# Reviewing a nanobody against a cobalt ABC transporter substrate-binding protein

An arginine flanked by prolines, in a long loop near the C-terminus, marks this site on a cobalt ABC transporter substrate-binding protein. The binder is a nanobody (VHH) of 115 residues, and both chains are numbered sequentially. Every structure and binding verdict here is computed, not measured.

Target sequence: MKKTLSLAIAALSLTATAQAHQVWIEQPAGKPPVIRFGEFAENLREASPGYLDSFGKMSATLITAKGEAPLTVTKAADGFTLSGKVDKKDGLVAESPMSALRKFKQGGGEALETWFQMSARYVPTTAAAVAPKLVMDIVPTGQAGEFEVVLKGQPLPKAKLVAMVDSGWEQTAYTDAQGKARFVLPWKTQYVLRAMHIDRTPGERPAANGPEHYDAIGYVSTLTFVKPDGVAPLPAAPVRPPNKLPAAAAPAAPAAAAPAAPAAAAPAK

Starting nanobody: QVQLQESGGGLVQAGGSLRLSCAASGSISDDYMTTWYRQAPGKQREWVATMNIAGVIEYASSVEGRFTLSRDNAKNTVYLQMNSLKPEDTAVYYCNLMGLFENYWGQGTQVTVSS

Here is the predicted structure of the unmutated complex.
Amino acid sequence: MKKTLSLAIAALSLTATAQAHQVWIEQPAGKPPVIRFGEFAENLREASPGYLDSFGKMSATLITAKGEAPLTVTKAADGFTLSGKVDKKDGLVAESPMSALRKFKQGGGEALETWFQMSARYVPTTAAAVAPKLVMDIVPTGQAGEFEVVLKGQPLPKAKLVAMVDSGWEQTAYTDAQGKARFVLPWKTQYVLRAMHIDRTPGERPAANGPEHYDAIGYVSTLTFVKPDGVAPLPAAPVRPPNKLPAAAAPAAPAAAAPAAPAAAAPAK
Amino acid sequence: QVQLQESGGGLVQAGGSLRLSCAASGSISDDYMTTWYRQAPGKQREWVATMNIAGVIEYASSVEGRFTLSRDNAKNTVYLQMNSLKPEDTAVYYCNLMGLFENYWGQGTQVTVSS
Repeated sequence: MKKTLSLAIAALSLTATAQAHQVWIEQPAGKPPVIRFGEFAENLREASPGYLDSFGKMSATLITAKGEAPLTVTKAADGFTLSGKVDKKDGLVAESPMSALRKFKQGGGEALETWFQMSARYVPTTAAAVAPKLVMDIVPTGQAGEFEVVLKGQPLPKAKLVAMVDSGWEQTAYTDAQGKARFVLPWKTQYVLRAMHIDRTPGERPAANGPEHYDAIGYVSTLTFVKPDGVAPLPAAPVRPPNKLPAAAAPAAPAAAAPAAPAAAAPAK
Repeated sequence: QVQLQESGGGLVQAGGSLRLSCAASGSISDDYMTTWYRQAPGKQREWVATMNIAGVIEYASSVEGRFTLSRDNAKNTVYLQMNSLKPEDTAVYYCNLMGLFENYWGQGTQVTVSS
């Protein structure tokens, strides 16, 4: 008996689903939570100096049964560390605009000056529905493997939602008319779900020399959770090195006085 | 829309050399990180080498000293020079161009190193 779906073409589609950079929240055991920037499924975590330096103010909020509280965000070499004691049963959200407008081509069309808004949510469980908070948000509905994508308080239909694990396994679903998508999530591991939406409504943003025009707002949002049961996961993808910015993009170092060098000996004749 | 096409693979004996090419249908400007990956049968994809947007090149420890990544922007082509090839280098090699919000992959080229 031959399985027609065992065509090697499925393995090529996995390599084709690597998408835009995202932020996501990690909750390491015994350590503060951290916001990463990069490609979760490709094991790429951007660093500073580098693309981790691409954000405006990074904000983070603790969500508890008693309410919400801001968290202090501290930039580190490979992420943003959230201070304070976070109980594993609590939720987290984080958000930041990117500092620079980016030219972005959607589907081979015209390049748009796009202001990207990066967001991440962590939930301690997917067994309970979670109320949306972020401008673009991904939340569990409480039904197994089911999630809702919300934009500006409304369900977002026909949105591409990608579920990822750190081995490179991915599954894609599209939200229905009610903004919901369902996955089969077999692994006992951390998942990151990602959605991206380009709002082509132009606008202006504050900038040092007065308002700056943009053609579009790009929303890239994630949801992170750990599934406590299931099949043992495949090994993580190999570490991909972080990107490094060109020298012209790095801030100028302060001038420092150098010690006087000894005079060079003249060459013998 | 950028399309990538790898070439230069083939069968070679251990200790031999190959040069892989990755031709892009559009500009491969300095805004893209350029990466080679490989995947052997039954194994997960392995990172091989990356040139970042600053032109800095990094290699996996398994290939460092043997492989050299280069880029010719005038030809919109990325190269991987592979020397001192070993049987464990046998894999399909993939070219990747990644920006912050775009990610392009080629279809791969087979490299087979016989002992």

In the starting model, binder T35, Y37 and N96 hydrogen-bond to that arginine, target R240. CDR2 lies farther along the same loop, while binder L100 and F101 in CDR3 rest against largely aromatic surfaces. Each mutant is made from the incumbent, the best design so far, and compared with it.

## 1. A54S and M98W

This pair is predicted to weaken binding, and no reliable pose emerges. In the incumbent, CDR2's A54 touches target P246, and CDR3's M98 fits among target H21, E39, L44 and R240. A rigid indole may be too large there, though the serine could also contribute.

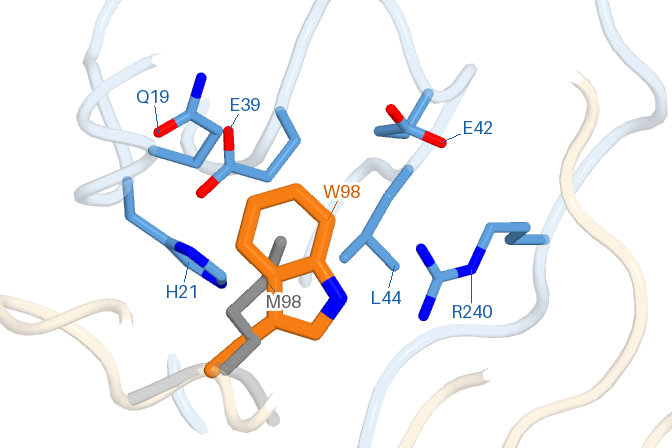
Binder M98W near target H21, E39, L44 and R240, with the old side chain gray, the new one orange and the target blue. Only one of the repeated predictions is pictured each time, with dashes for its possible hydrogen bonds; the description keeps to bonds found in a majority of the models.

## 2. E58Q

E58Q leaves predicted binding about the same, so the incumbent stays. This CDR2 position trades its salt bridge with target K244 for packing against P241 and K244, suggesting that the charge is dispensable.

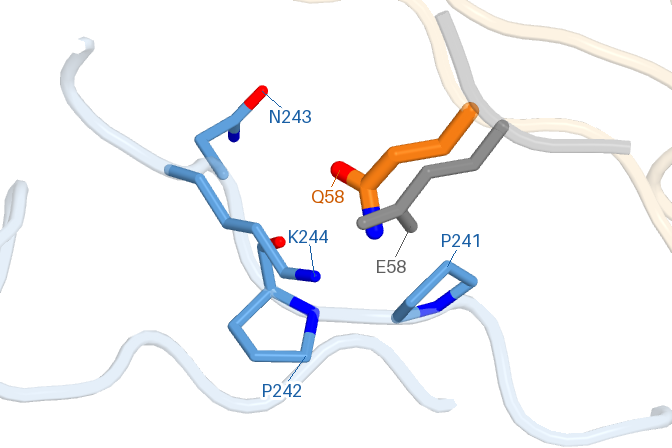
Binder E58Q beside target P241 through K244.

## 3. E102R

The E102R mutant is a poorer predicted binder, with no dependable pose. The original CDR3 glutamate only grazes target F104 and K105. Reversing its charge beside a lysine may be unfavorable even with so little direct contact.

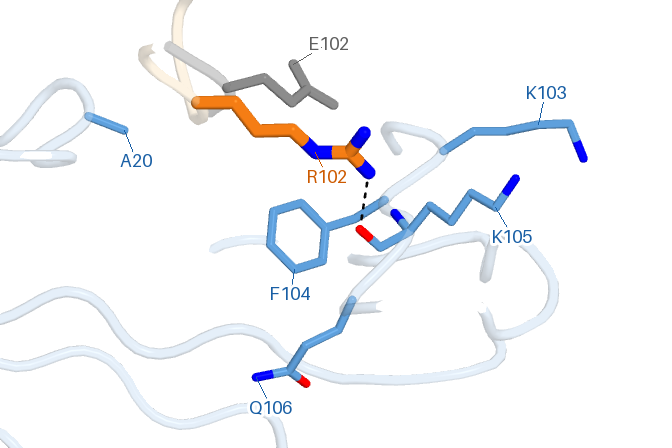
Binder E102R near target K103, F104 and K105.

## 4. T35P and F101R

Together, T35P and F101R are predicted to be harmful, leaving the pose uncertain. Proline removes the CDR1 hydroxyl that bonds to target R240. Arginine puts a charge where phenylalanine nestles among target A20, M98, R102, F104, F116 and M118, a mostly hydrophobic pocket. Either could be responsible.

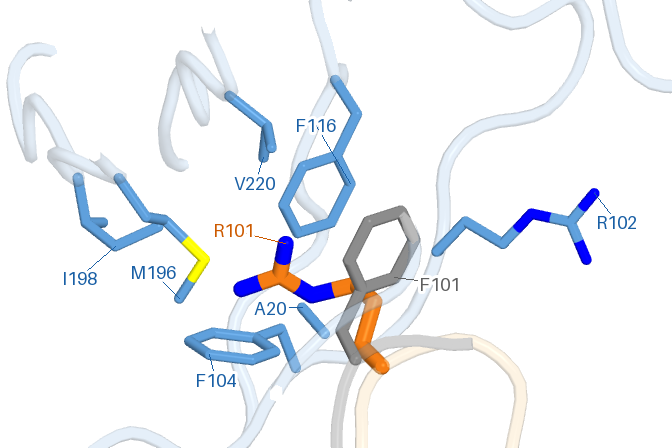
Binder F101R, laid onto the earlier pose, near target R102, F104 and F116.

## 5. F101L and E102R

This mutant is expected to be a weaker binder and cannot be placed reliably. Leucine keeps position 101 hydrophobic but gives up the ring beside target F104 and F116. Since E102R is unfavorable alone, the result says little about leucine.

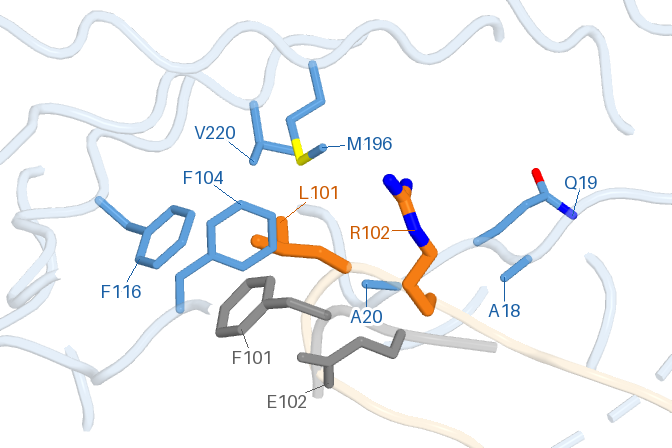
Binder F101L and E102R near target A20, F104 and F116.

## 6. T35S

T35S is predicted to be harmless but no improvement, and is not kept. Serine only brushes target R240 where threonine makes a hydrogen bond, while binder I53 picks up target N243. That hydrogen bond appears expendable.

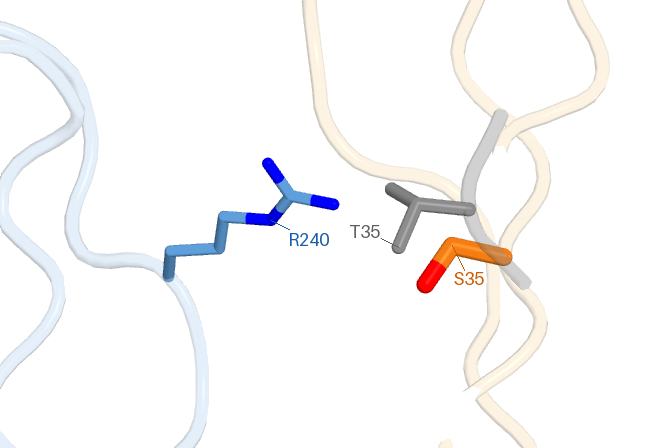
Binder T35S beside target R240.

## 7. L100I and E102R

Predicted binding weakens with L100I and E102R, and no trustworthy pose remains. The incumbent's L100 makes a backbone hydrogen bond with target H21 and lies against H21, F37, Y51 and R102. Isoleucine's branching near the backbone might disturb this fit, but E102R could explain the loss by itself.

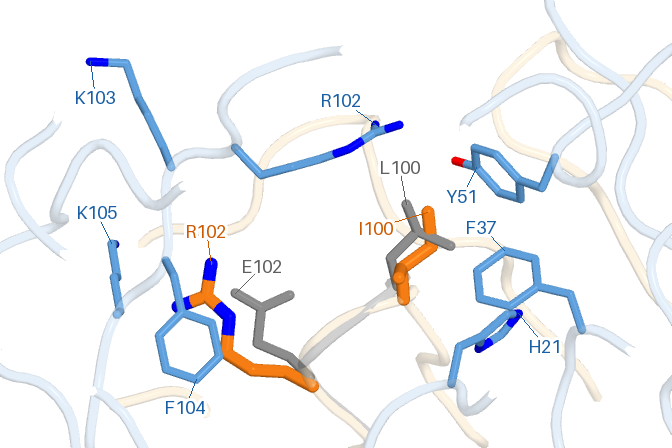
Binder L100I and E102R, laid onto the earlier pose, near target H21, F37, Y51 and K105.

## 8. T34P and E58Q

This combination is predicted to strengthen binding greatly and becomes the incumbent. Neither threonine nor proline at CDR1 position 34 touches the target consistently, but the pose shifts. Binder Q58 now hydrogen-bonds to the backbone of target P242 and K244, and framework R45 forms a salt bridge with target E42. Binder M33 moves from target N243 to Y51, and T35 loses its bond to R240.

Because E58Q alone changes little, the gain seems to need the proline, perhaps through reshaping CDR1. Whether it also needs the glutamine is untested.

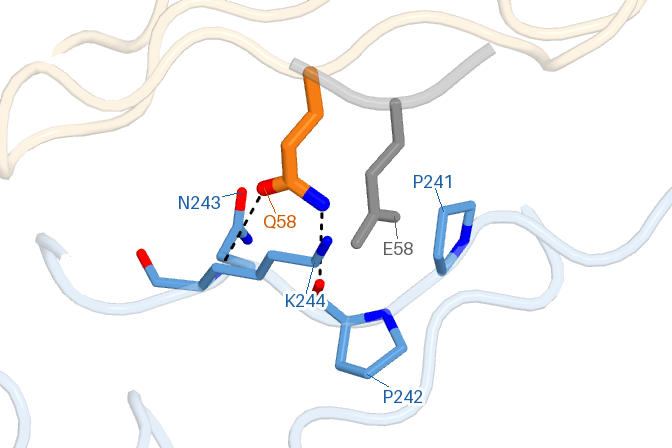
Binder E58Q alongside target P241, P242, N243 and K244.

## 9. D31F and G99F

With these two phenylalanines, the nanobody is a far poorer predicted binder and has no credible pose. CDR1's D31 only skims target K103, and CDR3's G99 lies lightly against A20, H21 and E39. A ring could crowd either spot or, at 99, restrict a backbone that relies on glycine.

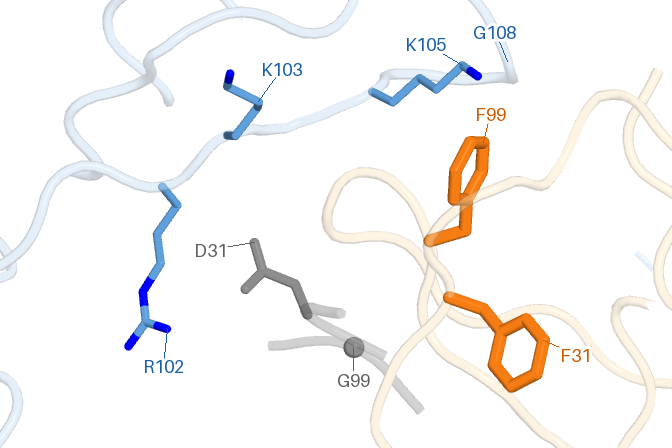
Binder D31F and G99F, laid onto the earlier pose, with target R102, K103, K105 and G108.

## 10. Y32W and F101G

Y32W with F101G is predicted to weaken binding sharply, and the pose becomes unreliable. CDR1's Y32 has only glancing contact with target K105, whereas F101 sits among target M98, R102, F104, F116 and M118. Emptying that pocket is the likelier cause, although the mutations are not separated.

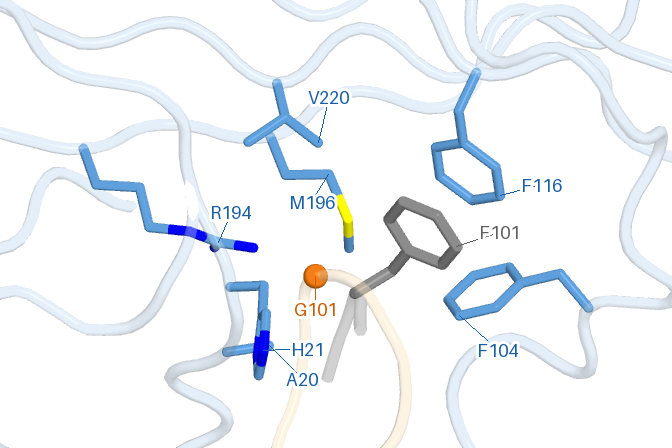
Binder F101G, laid onto the earlier pose, near target F104, F116 and M196.

## 11. V56Q and N103S

This mutant is expected to be a stronger binder, and both mutations are carried forward. CDR2 position 56 rests on target P246 before and after. In CDR3, N103 touches target A18 through A20 and hydrogen-bonds to Q19 and E39, whereas S103 makes a backbone-to-backbone bond with A18. Binder M33, I53 and L100 gain packing on target N243, L245 and Y51, respectively. The smaller serine may let the loop settle, but neither mutation can be credited alone.

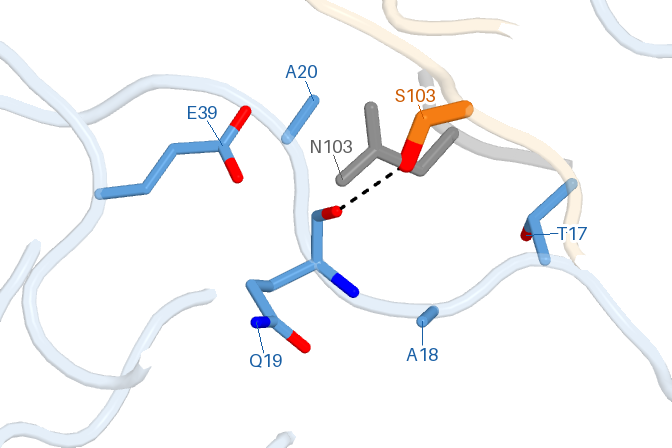
Binder N103S near target A18, Q19, A20 and E39.

## 12. G99N

G99N is predicted to be harmful. Asparagine only grazes target A20, losing glycine's light contact with H21 and E39. Binder Q1 and E102 also lose their hydrogen bonds to target G107, and binder M98 leaves target L44. As may be true of phenylalanine, a side chain here seems to disturb CDR3.

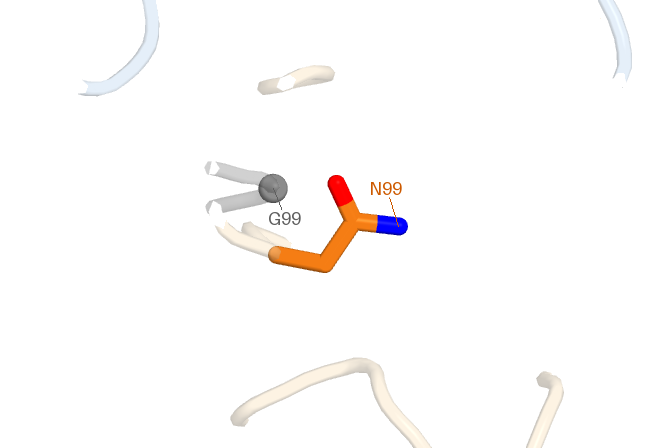
Binder G99N, with no target residue close enough to be drawn.

## 13. E102H

Histidine at 102 makes a poorer predicted binder. In this incumbent, the glutamate lies against target T17, F104 and Q106 and hydrogen-bonds to the G107 backbone. Histidine retains only F104. Taken with E102R, this suggests that an acid suits this lysine-rich stretch of the target.

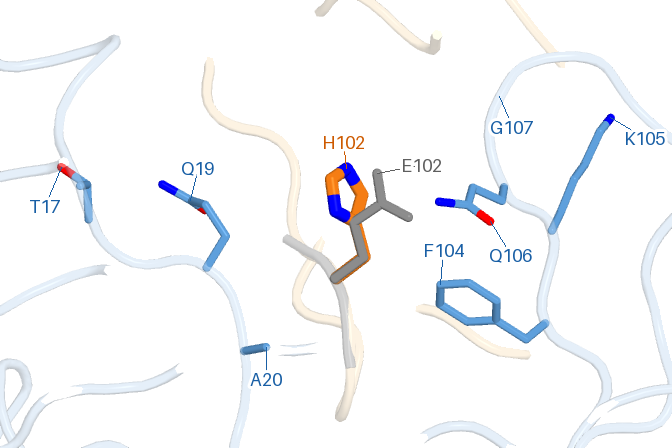
Binder E102H near target T17, F104, Q106 and G107.

## 14. M98N

M98N is predicted to strengthen binding and takes over as the incumbent. Methionine packs against target H21, L44 and R240, while asparagine hydrogen-bonds to E39 and R240. Its compact amide can both donate and accept, which plausibly suits a position between an acid and a base. Binder Y37 also regains its bond to R240, but it does so with G99N and E102H too, so that alone is unlikely to explain the gain.

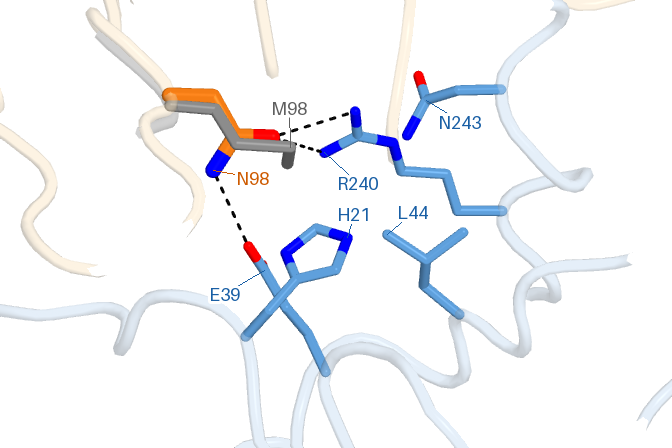
Binder M98N among target H21, E39, L44 and R240.

## 15. F101G and Y104F

The pair is expected to be a much weaker binder. The nanobody adopts a different pose, with G101 out of the hydrophobic pocket and just brushing target E170. CDR3's Y104 only skirts target K105, G107 and G108, and its replacement makes no consistent contact. Both mutants carrying F101G suffer large losses, which points to the ring at 101 as an anchor without isolating it.

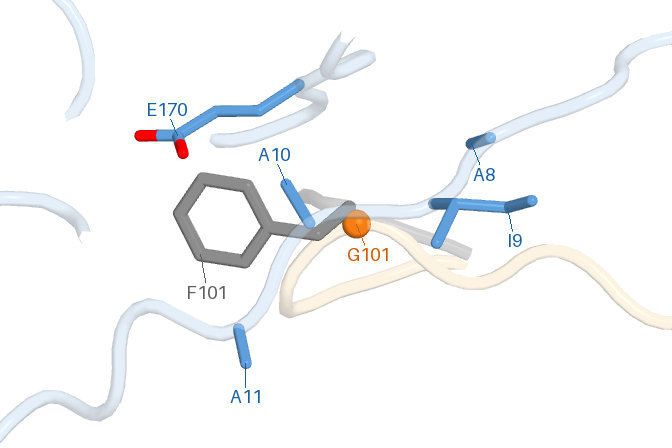
Binder F101G, with the old binder laid onto the new pose, and target A8 through A11 and E170.

## 16. L100F and Y104R

These mutations are predicted to weaken binding. Binder F100 keeps the backbone bond to target H21 and extends its packing from H21 and Y51 to target F37, M98 and R102. The arginine at binder 104 loses tyrosine's light contacts. The contacts do not explain the decline, though a new positive charge near target K105 could play a part.

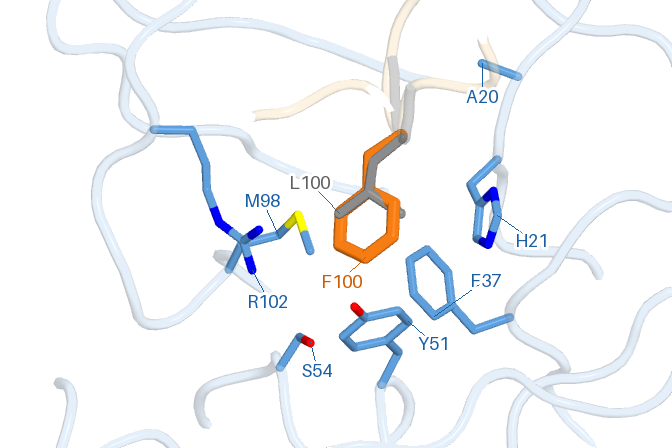
Binder L100F near target H21, F37, Y51, M98 and R102.

## The best design and what the target favors

The best design is mutant 14, which carries T34P, V56Q, E58Q, M98N and N103S. It is a far better predicted binder than the start, with a confidently modelled interface.

Final nanobody: QVQLQESGGGLVQAGGSLRLSCAASGSISDDYMPTWYRQAPGKQREWVATMNIAGQIQYASSVEGRFTLSRDNAKNTVYLQMNSLKPEDTAVYYCNLNGLFESYWGQGTQVTVSS

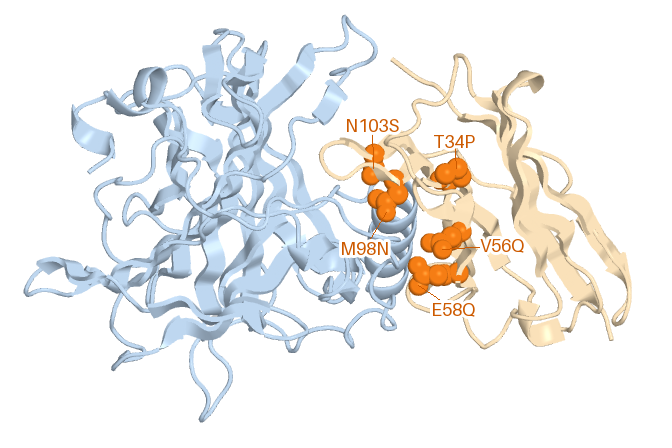
The final complex, with the target pale blue, the binder pale orange and side chains that differ from the start as orange spheres.

The predictions favor a CDR3 with a large hydrophobic side chain at 101, where phenylalanine meets target M98, F104, F116 and M118. Around it they favor leucine at 100 against target H21 and Y51, glycine at 99, glutamate at 102, and a small amide at 98 linking target E39 and R240.

Outside CDR3, binder Y37 and T50 hydrogen-bond to target R240, W47 packs against it, and R45 pairs with target E42. Proline at 34 is favored together with glutamine at 58, which reads the backbone of the target's proline-rich loop. Q56 and S103 are likewise supported only as a pair. The hydrogen bond from binder 35 and the salt bridge from 58 appear optional.

The predictions argue against adding a side chain at 99, placing arginine or histidine at 102, and stripping the ring from 101. Extra bulk at 98 or 100 is also suspect, although it is tested only alongside other mutations.